Client: The target is a GNAT family N-acetyltransferase from Cardiobacterium: MMFVIRPDNDAQYSRLIQNRLRATNRERCAWLRANPSAAETRNFLAFDGRQLIGGAVGFVRFGWYFLDLLYVDAAYRNRGIGRQLLTAAEHFASDRQLVGVRLDTADFQARGFYEKMGYTLFGELADCPPGHTLYFFHKTFTQPKEKP

The starting minibinder is: SIIEIVEFAGLNGSSALRLLIRMIKEKLRNPDLSPDERREHEDTLEMFEEALRMYENGLYFFDF

Backbone model:
């Protein structure tokens, strides 16, 4: 019997493999068994009336909110909308009792914005893209447990 | 004007990205964009489209 290794970009195979990995992870991790809905999307969109002007796009995984992107229309920048979008995602993460928010940003993007928002650098990847550095930031929202 | 932030709990990342992509494509149809504005929108569009491919292929969820 022979097996074949070939490239394949069909999303159905990716989903099948992910479903099998989720089952294995639940067998090995009690936290994942107790939290079966740990991978879900959550988006926050900014509107001026009915006009879409920006958004924060991300998902919950492993008890964290992963922020994939944060965008504000150029005509609306420097008006605190990016802060409002990020704050909405942070409030969701905190209310959901997630560990925190995690993101990455390139050296030619708004690194200073996230530092001002209280994010902490925890990693770098050089040449991502080539000639530039990708920075990894997080912010934790662990609150003291209330005593009975 | 009043700016509203709306949470879309039932909207997956693909749907939100499609809305953002549509918005950027409309901006790119403006013939009066400066070269810097056009480049910025083109870079943003490429970023959104890459993210959309990752969501549609299930590659954002690394369940090891």
């Amino acid at each position: 019997m022979m097996f074949v290794i070939r490239p394949d970009n069909d999303a159905q195979y990716s989903r099948l493999i992910q479903n099998r990995l989720r089952a294995t992870n639940r067998e090995r991790c009690a936290w994942l068994r107790a939290n079966p809905s740990a991978a879900e999307t959550r988006n926050f969109l900014a509107f001026d009336g009915r006009q879409l002007i920006g958004g924060a796009v991300g998902f919950v995984r492993f008890g964290w909110y992963f922020l994939d992107l944060l965008y504000v229309d150029a005509a609306y920048r420097n008006r605190g909308i990016g802060r409002q979008l990020l704050t909405a995602a942070e409030h969701f993460a905190s209310d959901r009792q997630l560990v925190g928010v995690r993101l990455d940003t390139a050296d030619f993007q708004a690194r200073g914005f996230y530092e001002k928002m209280g994010y902490t650098l925890f990693g770098e990847l050089a040449d991502c893209p080539p000639g530039h550095t990708l920075y990894f930031f997080h912010k934790t929202f662990t609150q003291p447990k209330e005593k009975p | 004007s009043i700016i509203e932030i709306v949470e879309f709990a039932g909207l997956n990342g693909s749907s939100a990205l499609r809305l953002l992509i549509r918005m950027i494509k409309e901006k790119l149809r403006n013939p009066d964009l400066s070269p810097d504005e056009r480049r910025e929108h083109e870079d943003t569009l490429e970023m959104f489209e890459e993210a959309l491919r990752m969501y549609e292929n299930g590659l954002y969820f690394f369940d090891f």

Consultant: Every structure, gain, loss and tie here is a computed estimate, not a measurement.

Client: The first variant has the binder swaps V6→L, L20→N and M23→L. V6 pairs backbones with target L45 and touches F47, L20 rests on target L52 and G54, and M23 on target L52, I53 and Y71. Does predicted affinity rise or fall?

Consultant: It falls sharply, and no reliable binding mode emerges. A polar asparagine on a hydrophobic patch is a plausible cause, though the swaps can't be separated. The starting design remains the baseline.

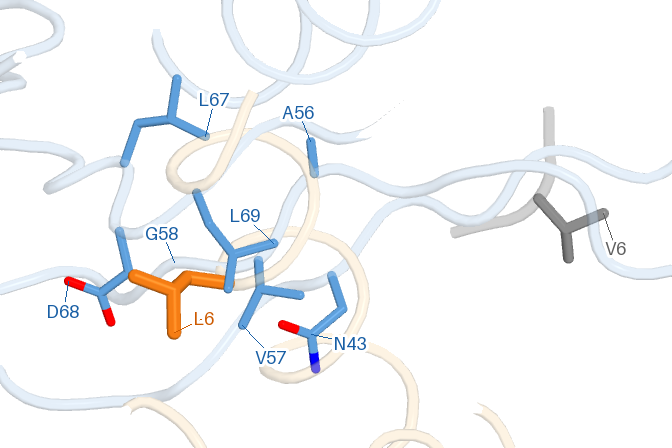
V6→L, with the old side chain gray, the new one orange, and target residues including N43, V57 and L69 blue. Only one of the repeated predictions is pictured each time, with dashes for its possible hydrogen bonds; a bond that most other predictions lack is treated as absent in the text.

Client: What is your verdict on Y60→I with F64→Q? Y60 lies against target F59 and D68, and F64's backbone hydrogen-bonds to target N25.

Consultant: Neutral; predicted binding is flat, so the baseline stays. I60 keeps target F59, Q64 moves to target A38, and binder D63 loses its salt bridge to target R61. This tail seems tolerant of rearrangement.

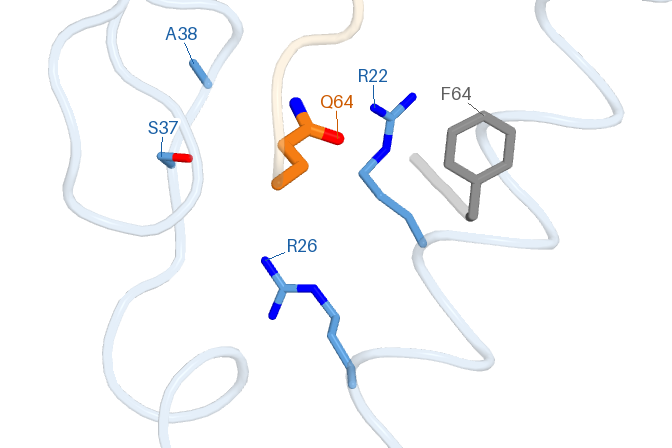
F64→Q with target R22, R26, S37 and A38.

Client: Evaluate V6→I with L59→G: better, worse or equivalent? V6 is in the strand beside target L45, while L59, in a loop, grazes target S14 and Q18.

Consultant: A far worse predicted binder, with no convincing placement. Isoleucine may crowd the strand, or glycine may loosen the loop.

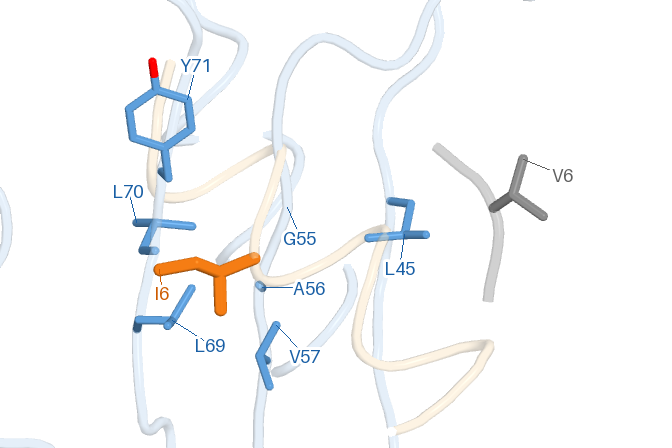
V6→I with target L45, V57, L69 and Y71.

Client: Label K27→R with H41→Y as gain, loss or neutral. K27, in the first helix, forms a salt bridge with target D73; H41, in the second, has no lasting contact.

Consultant: A predicted gain, and the new baseline. R27 keeps the bridge, while Y41 leans on target D73 and hydrogen-bonds to it. Holding that carboxylate from both helices probably helps.

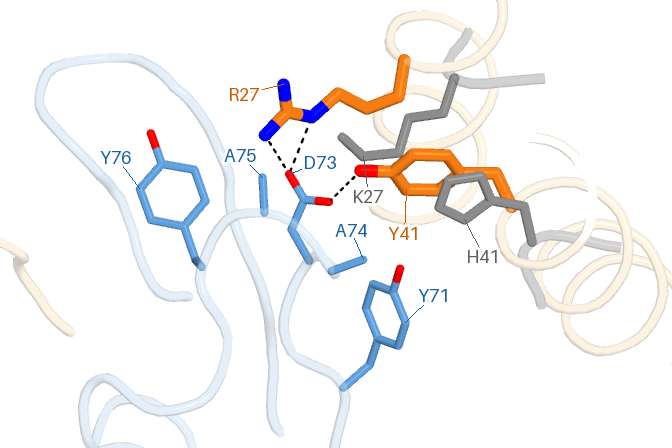
K27→R and H41→Y with target Y71, D73 and A74.

Client: Should I prioritize R27→Y, E40→D and F64→W? Binder R27 and E40 form salt bridges with target D73 and R77 respectively, and F64 touches target L21.

Consultant: No; predicted binding drops steeply, leaving no dependable pose. Tyrosine removes a charge and aspartate shortens the reach, so both bridges may suffer.

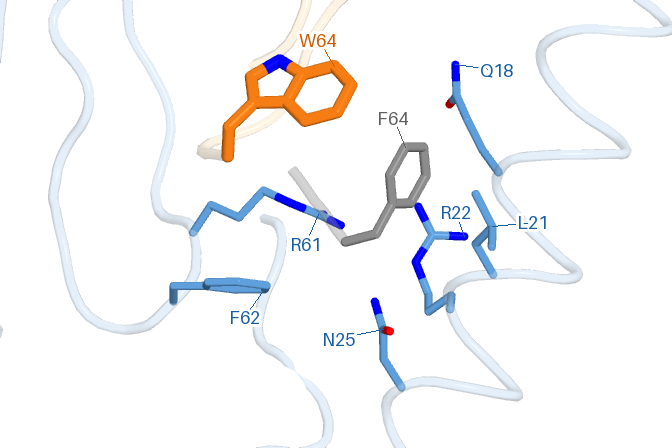
F64→W with target Q18, L21, R22 and R61.

Client: Stronger or weaker with E7→N, G13→P and E40→V? E7, on the strand, bridges to target R42 and touches F44. G13, in the first helix, skims target T41, N43 and V57. Binder E40 bridges to target R77.

Consultant: Weaker, as modelled. N7 trades its bridge for a hydrogen bond to target R42, P13 meets target T41, and V40 holds nothing steadily. Losing the charge pairs is the likely cost.

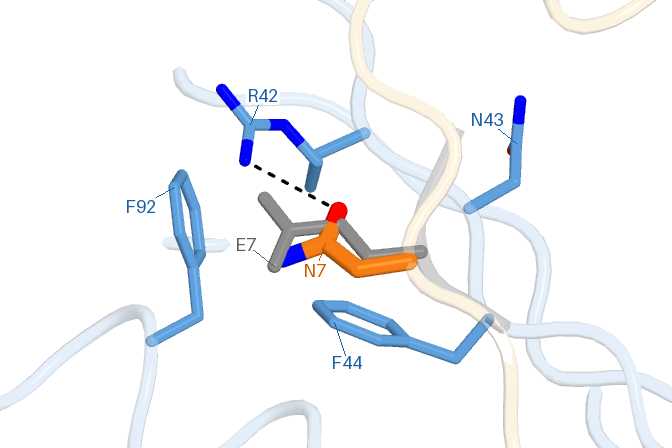
E7→N with target R42, N43, F44 and F92.

Client: Does V6→F with E7→H gain or lose affinity? V6 lies along target L45 and F47, and E7 along target R42 and F44.

Consultant: It loses predicted affinity. F6 keeps valine's contacts, and H7 also reaches target F92, but the salt bridge disappears. Extra packing apparently doesn't replace it.

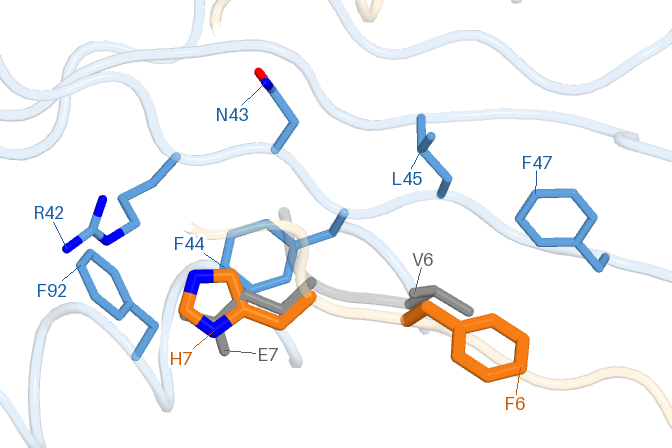
V6→F and E7→H with target R42, F44, F47 and F92.

Client: What verdict do you give G13→N with Y60→K? G13 only brushes target T41, N43 and V57, and Y60 now just grazes target Q18.

Consultant: Favourable; predicted binding rises, and both swaps join the baseline. N13 nestles against target T41 and V57, hydrogen-bonding to target N43 and the backbone of target G58. K60 hardly reaches target D68. Asparagine plausibly fills space that glycine leaves empty, though its effect isn't isolated.

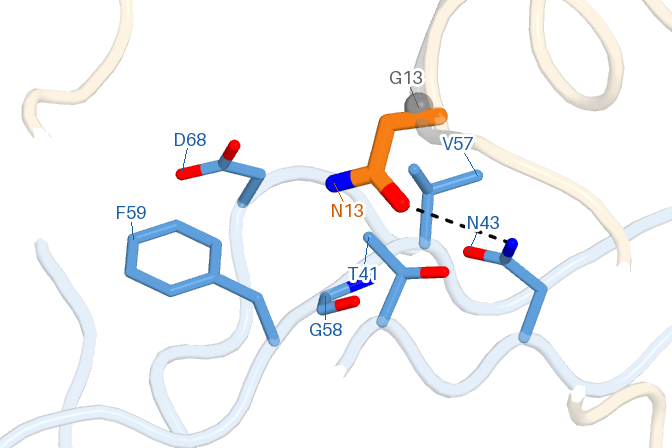
G13→N with target T41, N43, V57 and G58.

Client: Is A16→L with F48→V better, worse or equivalent? A16, in the first helix, sits against target N43; F48, in the second, covers target L69 and Y71.

Consultant: Far worse in the prediction, with no trustworthy pose. Leucine may overfill a tight spot while valine leaves a hydrophobic gap.

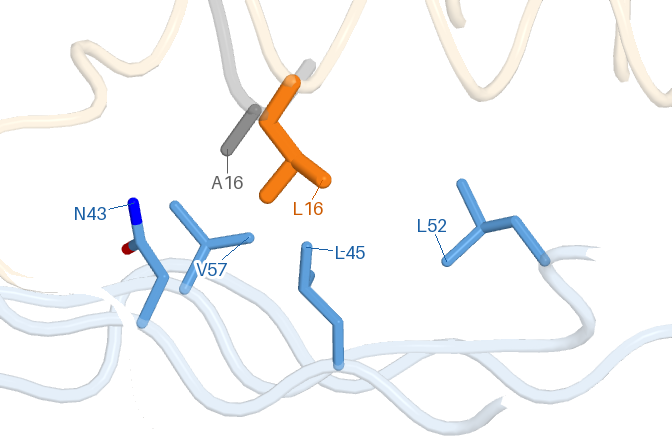
A16→L with target N43, L45, L52 and V57.

Client: Gain, loss or neutral for S1→A, I5→E and F64→L? S1 hydrogen-bonds to target D48, I5 sits among target A46, Q84 and L85, and F64 touches target L21 and R61.

Consultant: A large predicted loss. E5 bridges to target R42 instead, A1 meets target I81, and L64 makes only glancing contact. The strand appears to slip, perhaps because isoleucine's mostly hydrophobic site rejects a charge.

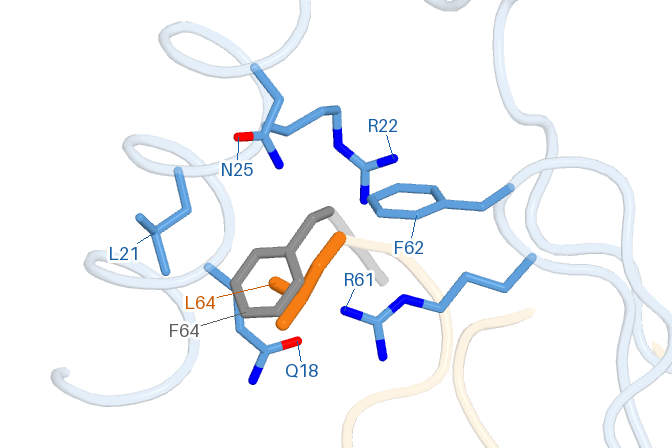
F64→L with target L21, N25 and R61.

Client: Does R27→K with K60→S and F64→L deserve priority? R27 bridges to target D73, K60 brushes target D68, and F64 rests on target L21 and R61.

Consultant: Not particularly; predicted binding is about level, and the baseline stays. K27 keeps the bridge, L64 keeps the packing, and S60 has no stable partner. Either positive residue seems to serve at 27, hinting that Y41 matters more in the earlier gain. The tolerated L64 also points toward I5→E in the previous loss.

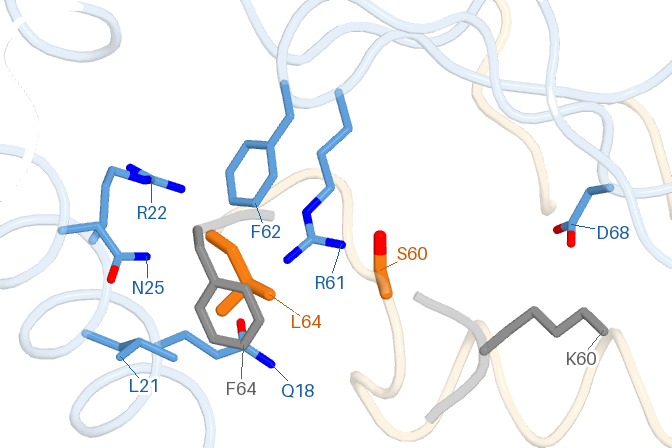
F64→L and K60→S with target L21, R61 and D68.

Client: Pick the word for E7→F with A9→L: stronger or weaker? Both old residues touch target R42, E7 through its salt bridge.

Consultant: Weaker, by prediction. F7 still lies on target R42 and F44, but L9 scarcely reaches R42, and binder F8 and N13 lose their hydrogen bonds to target N43. The missing charge and frayed strand pairing may both contribute.

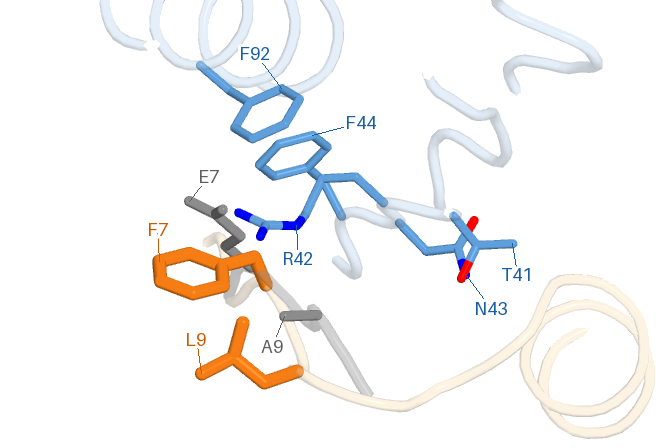
E7→F and A9→L with target R42, N43 and F44.

Client: Is affinity gained or lost with E7→L, R27→Q and F61→Y? E7 and R27 bridge to target R42 and D73, and F61, in the tail, touches target F59.

Consultant: Predicted affinity falls. Each new side chain still touches the same partner, but neither salt bridge survives. That suggests these sites need complementary charge as well as contact.

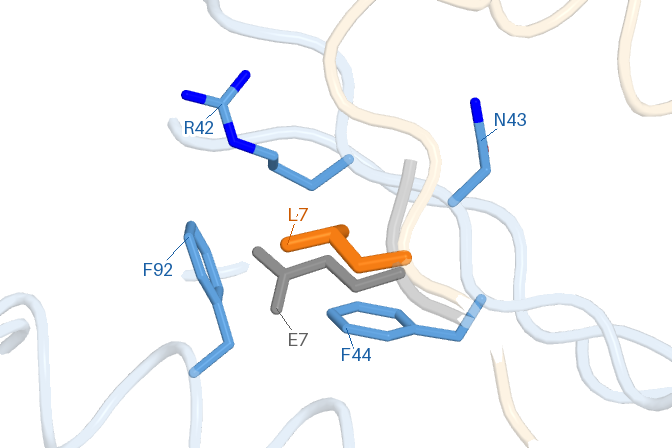
E7→L with target R42, N43, F44 and F92.

Client: Your verdict on S1→T with L20→A? S1 hydrogen-bonds to target D48, and L20 covers target L52 and G54.

Consultant: Very unfavourable; modelled binding drops far, without a credible pose. Threonine retains a hydroxyl, so I suspect that alanine is too small for the patch beneath the helix.

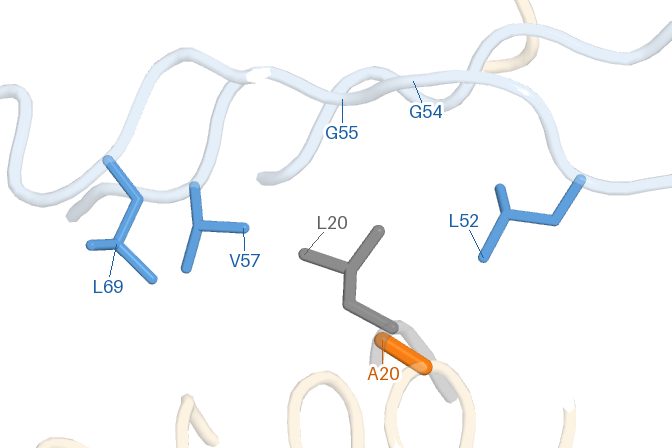
L20→A with target L52, G54, V57 and L69.

Client: How do you evaluate E7→A with L11→F? E7 engages target R42 and F44, and L11's loop backbone hydrogen-bonds to target T41 and N43.

Consultant: A far worse binder, as computed. F11 preserves those backbone bonds, while A7 touches only target F44. Giving up both charge and packing at target R42 is the likeliest reason, though the tail also sheds contacts.

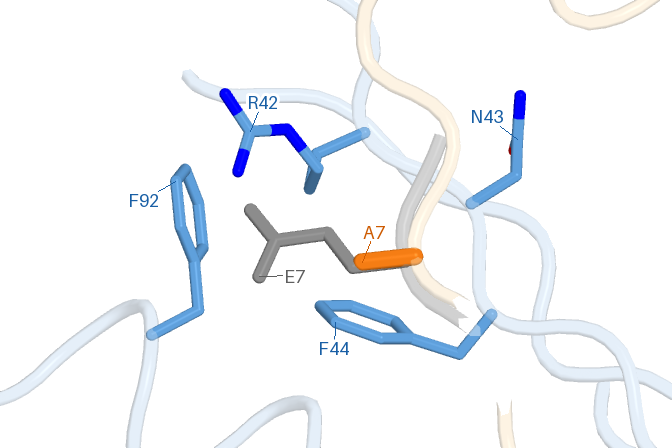
E7→A with target R42, N43, F44 and F92.

Client: Which label fits A9→D, L20→F and D63→E: gain, loss or neutral? A9 touches target R42, L20 covers target L52 and G54, and D63 bridges to target R22.

Consultant: A predicted loss. D9 stays against target R42, and F20 spreads onto target L45, G55, V57 and L69. E63 gives up the bridge, its backbone bonding to target R61, and binder N13 loses much of its grip. The larger ring might wedge the helix outward despite touching more.

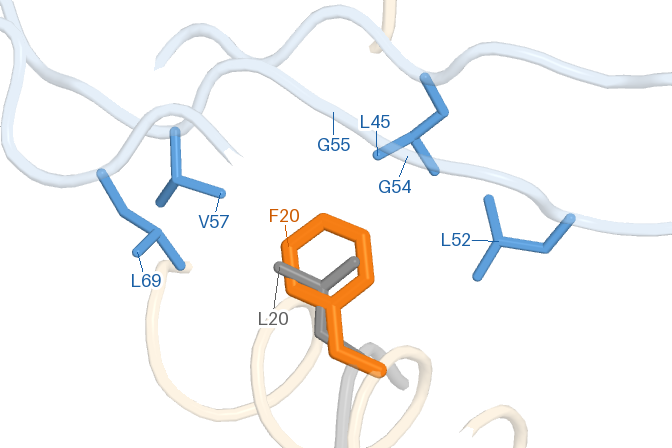
L20→F with target L45, L52, G54, V57 and L69.

Client: Should I prioritize I2→Y with A9→V? I2 pairs backbones with target G49, and A9 touches target R42.

Consultant: No particular reason; expected binding is about unchanged, so the baseline stands. V9 keeps its contact, while Y2 merely skims the target. Binder N13 loses its hydrogen bonds here too, so their absence alone probably doesn't explain the earlier losses.

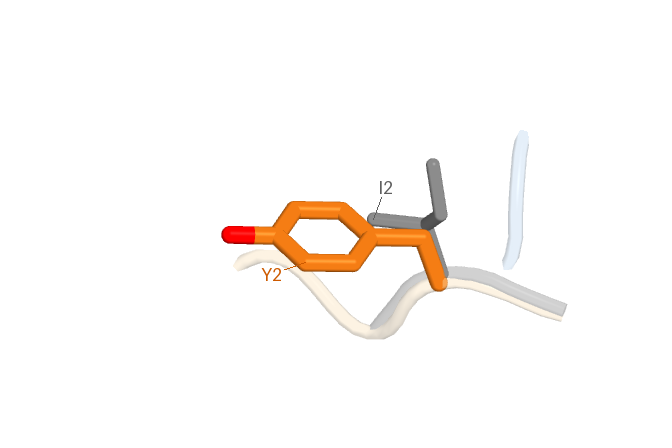
I2→Y, with no target residue near enough to draw.

Client: Stronger or weaker for I3→V, F61→G and F62→P? I3, just before the strand, touches target D48, I53 and I81. F61 meets target F59, and binder F62 touches target Q18 while its backbone bonds to target R61.

Consultant: Stronger in the prediction, making this the baseline. V3 keeps target I53 and I81, G61 makes little contact, and P62 settles on target A39, E40, T41 and F59. Binder Y55 gains target F59, and K60 closes on target D68. Flexible glycine beside rigid proline may let the tail turn into a better fit, but no swap earns sole credit.

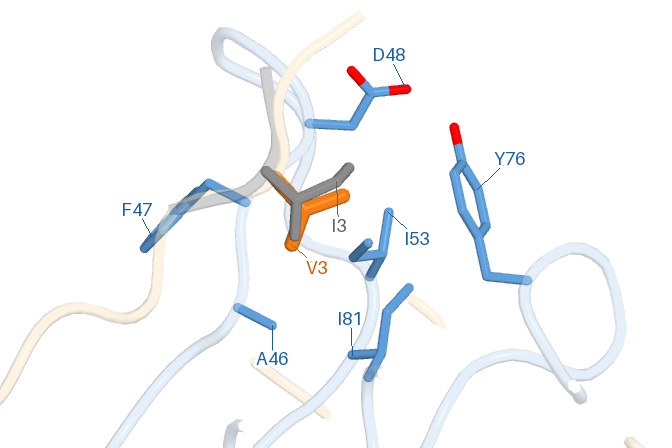
I3→V with target D48, I53 and I81.

Client: Does affinity rise or fall with E4→D, F8→I and G58→L? E4 and F8 pair backbones with target F47 and N43, and F8 also rests on target L45. Binder G58 grazes target S14, R15 and Q18.

Consultant: Predicted affinity falls heavily, and no reliable pose remains. Aspartate suits strands poorly, isoleucine lacks the ring, and leucine may strain the loop, but there are no contacts to show which matters.

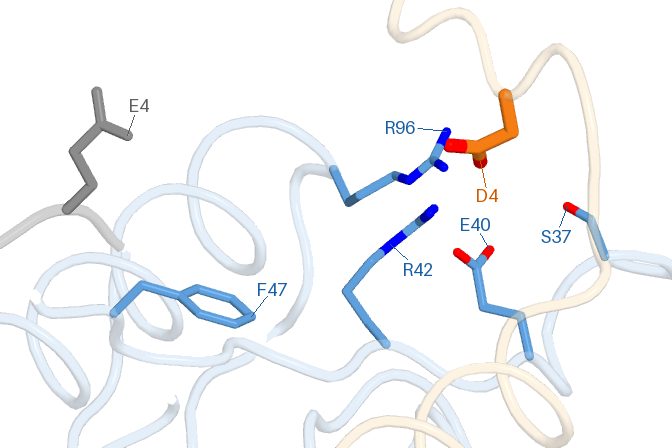
E4→D with target R42, F47 and R96.

Client: Which design comes out best overall?

Consultant: The one carrying I3→V, G13→N, K27→R, H41→Y, Y60→K, F61→G and F62→P. It has a confidently modelled interface and is predicted to bind far better than the start: SIVEIVEFAGLNNSSALRLLIRMIKERLRNPDLSPDERREYEDTLEMFEEALRMYENGLKGPDF

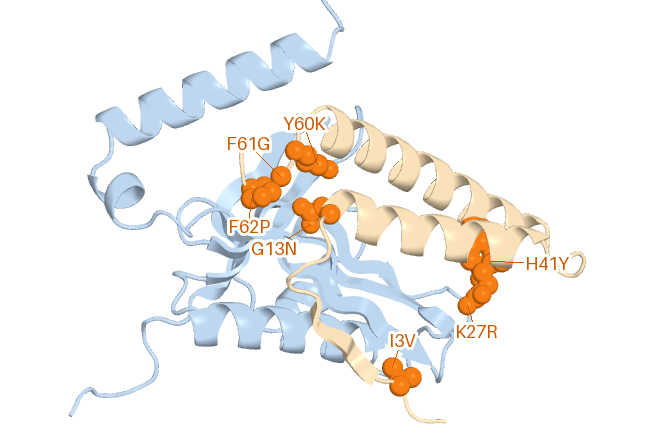
The final complex, with the target pale blue, the binder pale orange and the changed side chains as orange spheres.

Client: What does this target want from a binder?

Consultant: The predictions favor a strand paired with the backbone of target N43, L45 and F47. It carries hydrophobic I5, V6 and F8, plus glutamate at 7 for target R42; every variant replacing that glutamate fares worse.

On the helices, they favor asparagine at 13, a small residue at 16, leucine at 20, and hydrophobic M23 and F48 over target L52, L69 and Y71. A positive residue at 27 and tyrosine at 41 hold target D73, while binder E40 answers target R77. The tail is more forgiving, and does best with K60, G61 and P62.

The predictions argue against a charge at 5, removing the salt bridges at 7, 27 or 40, enlarging 6 or 16, shrinking 48, and making 20 polar, tiny or aromatic. Because the swaps come in groups, each of these preferences remains an inference.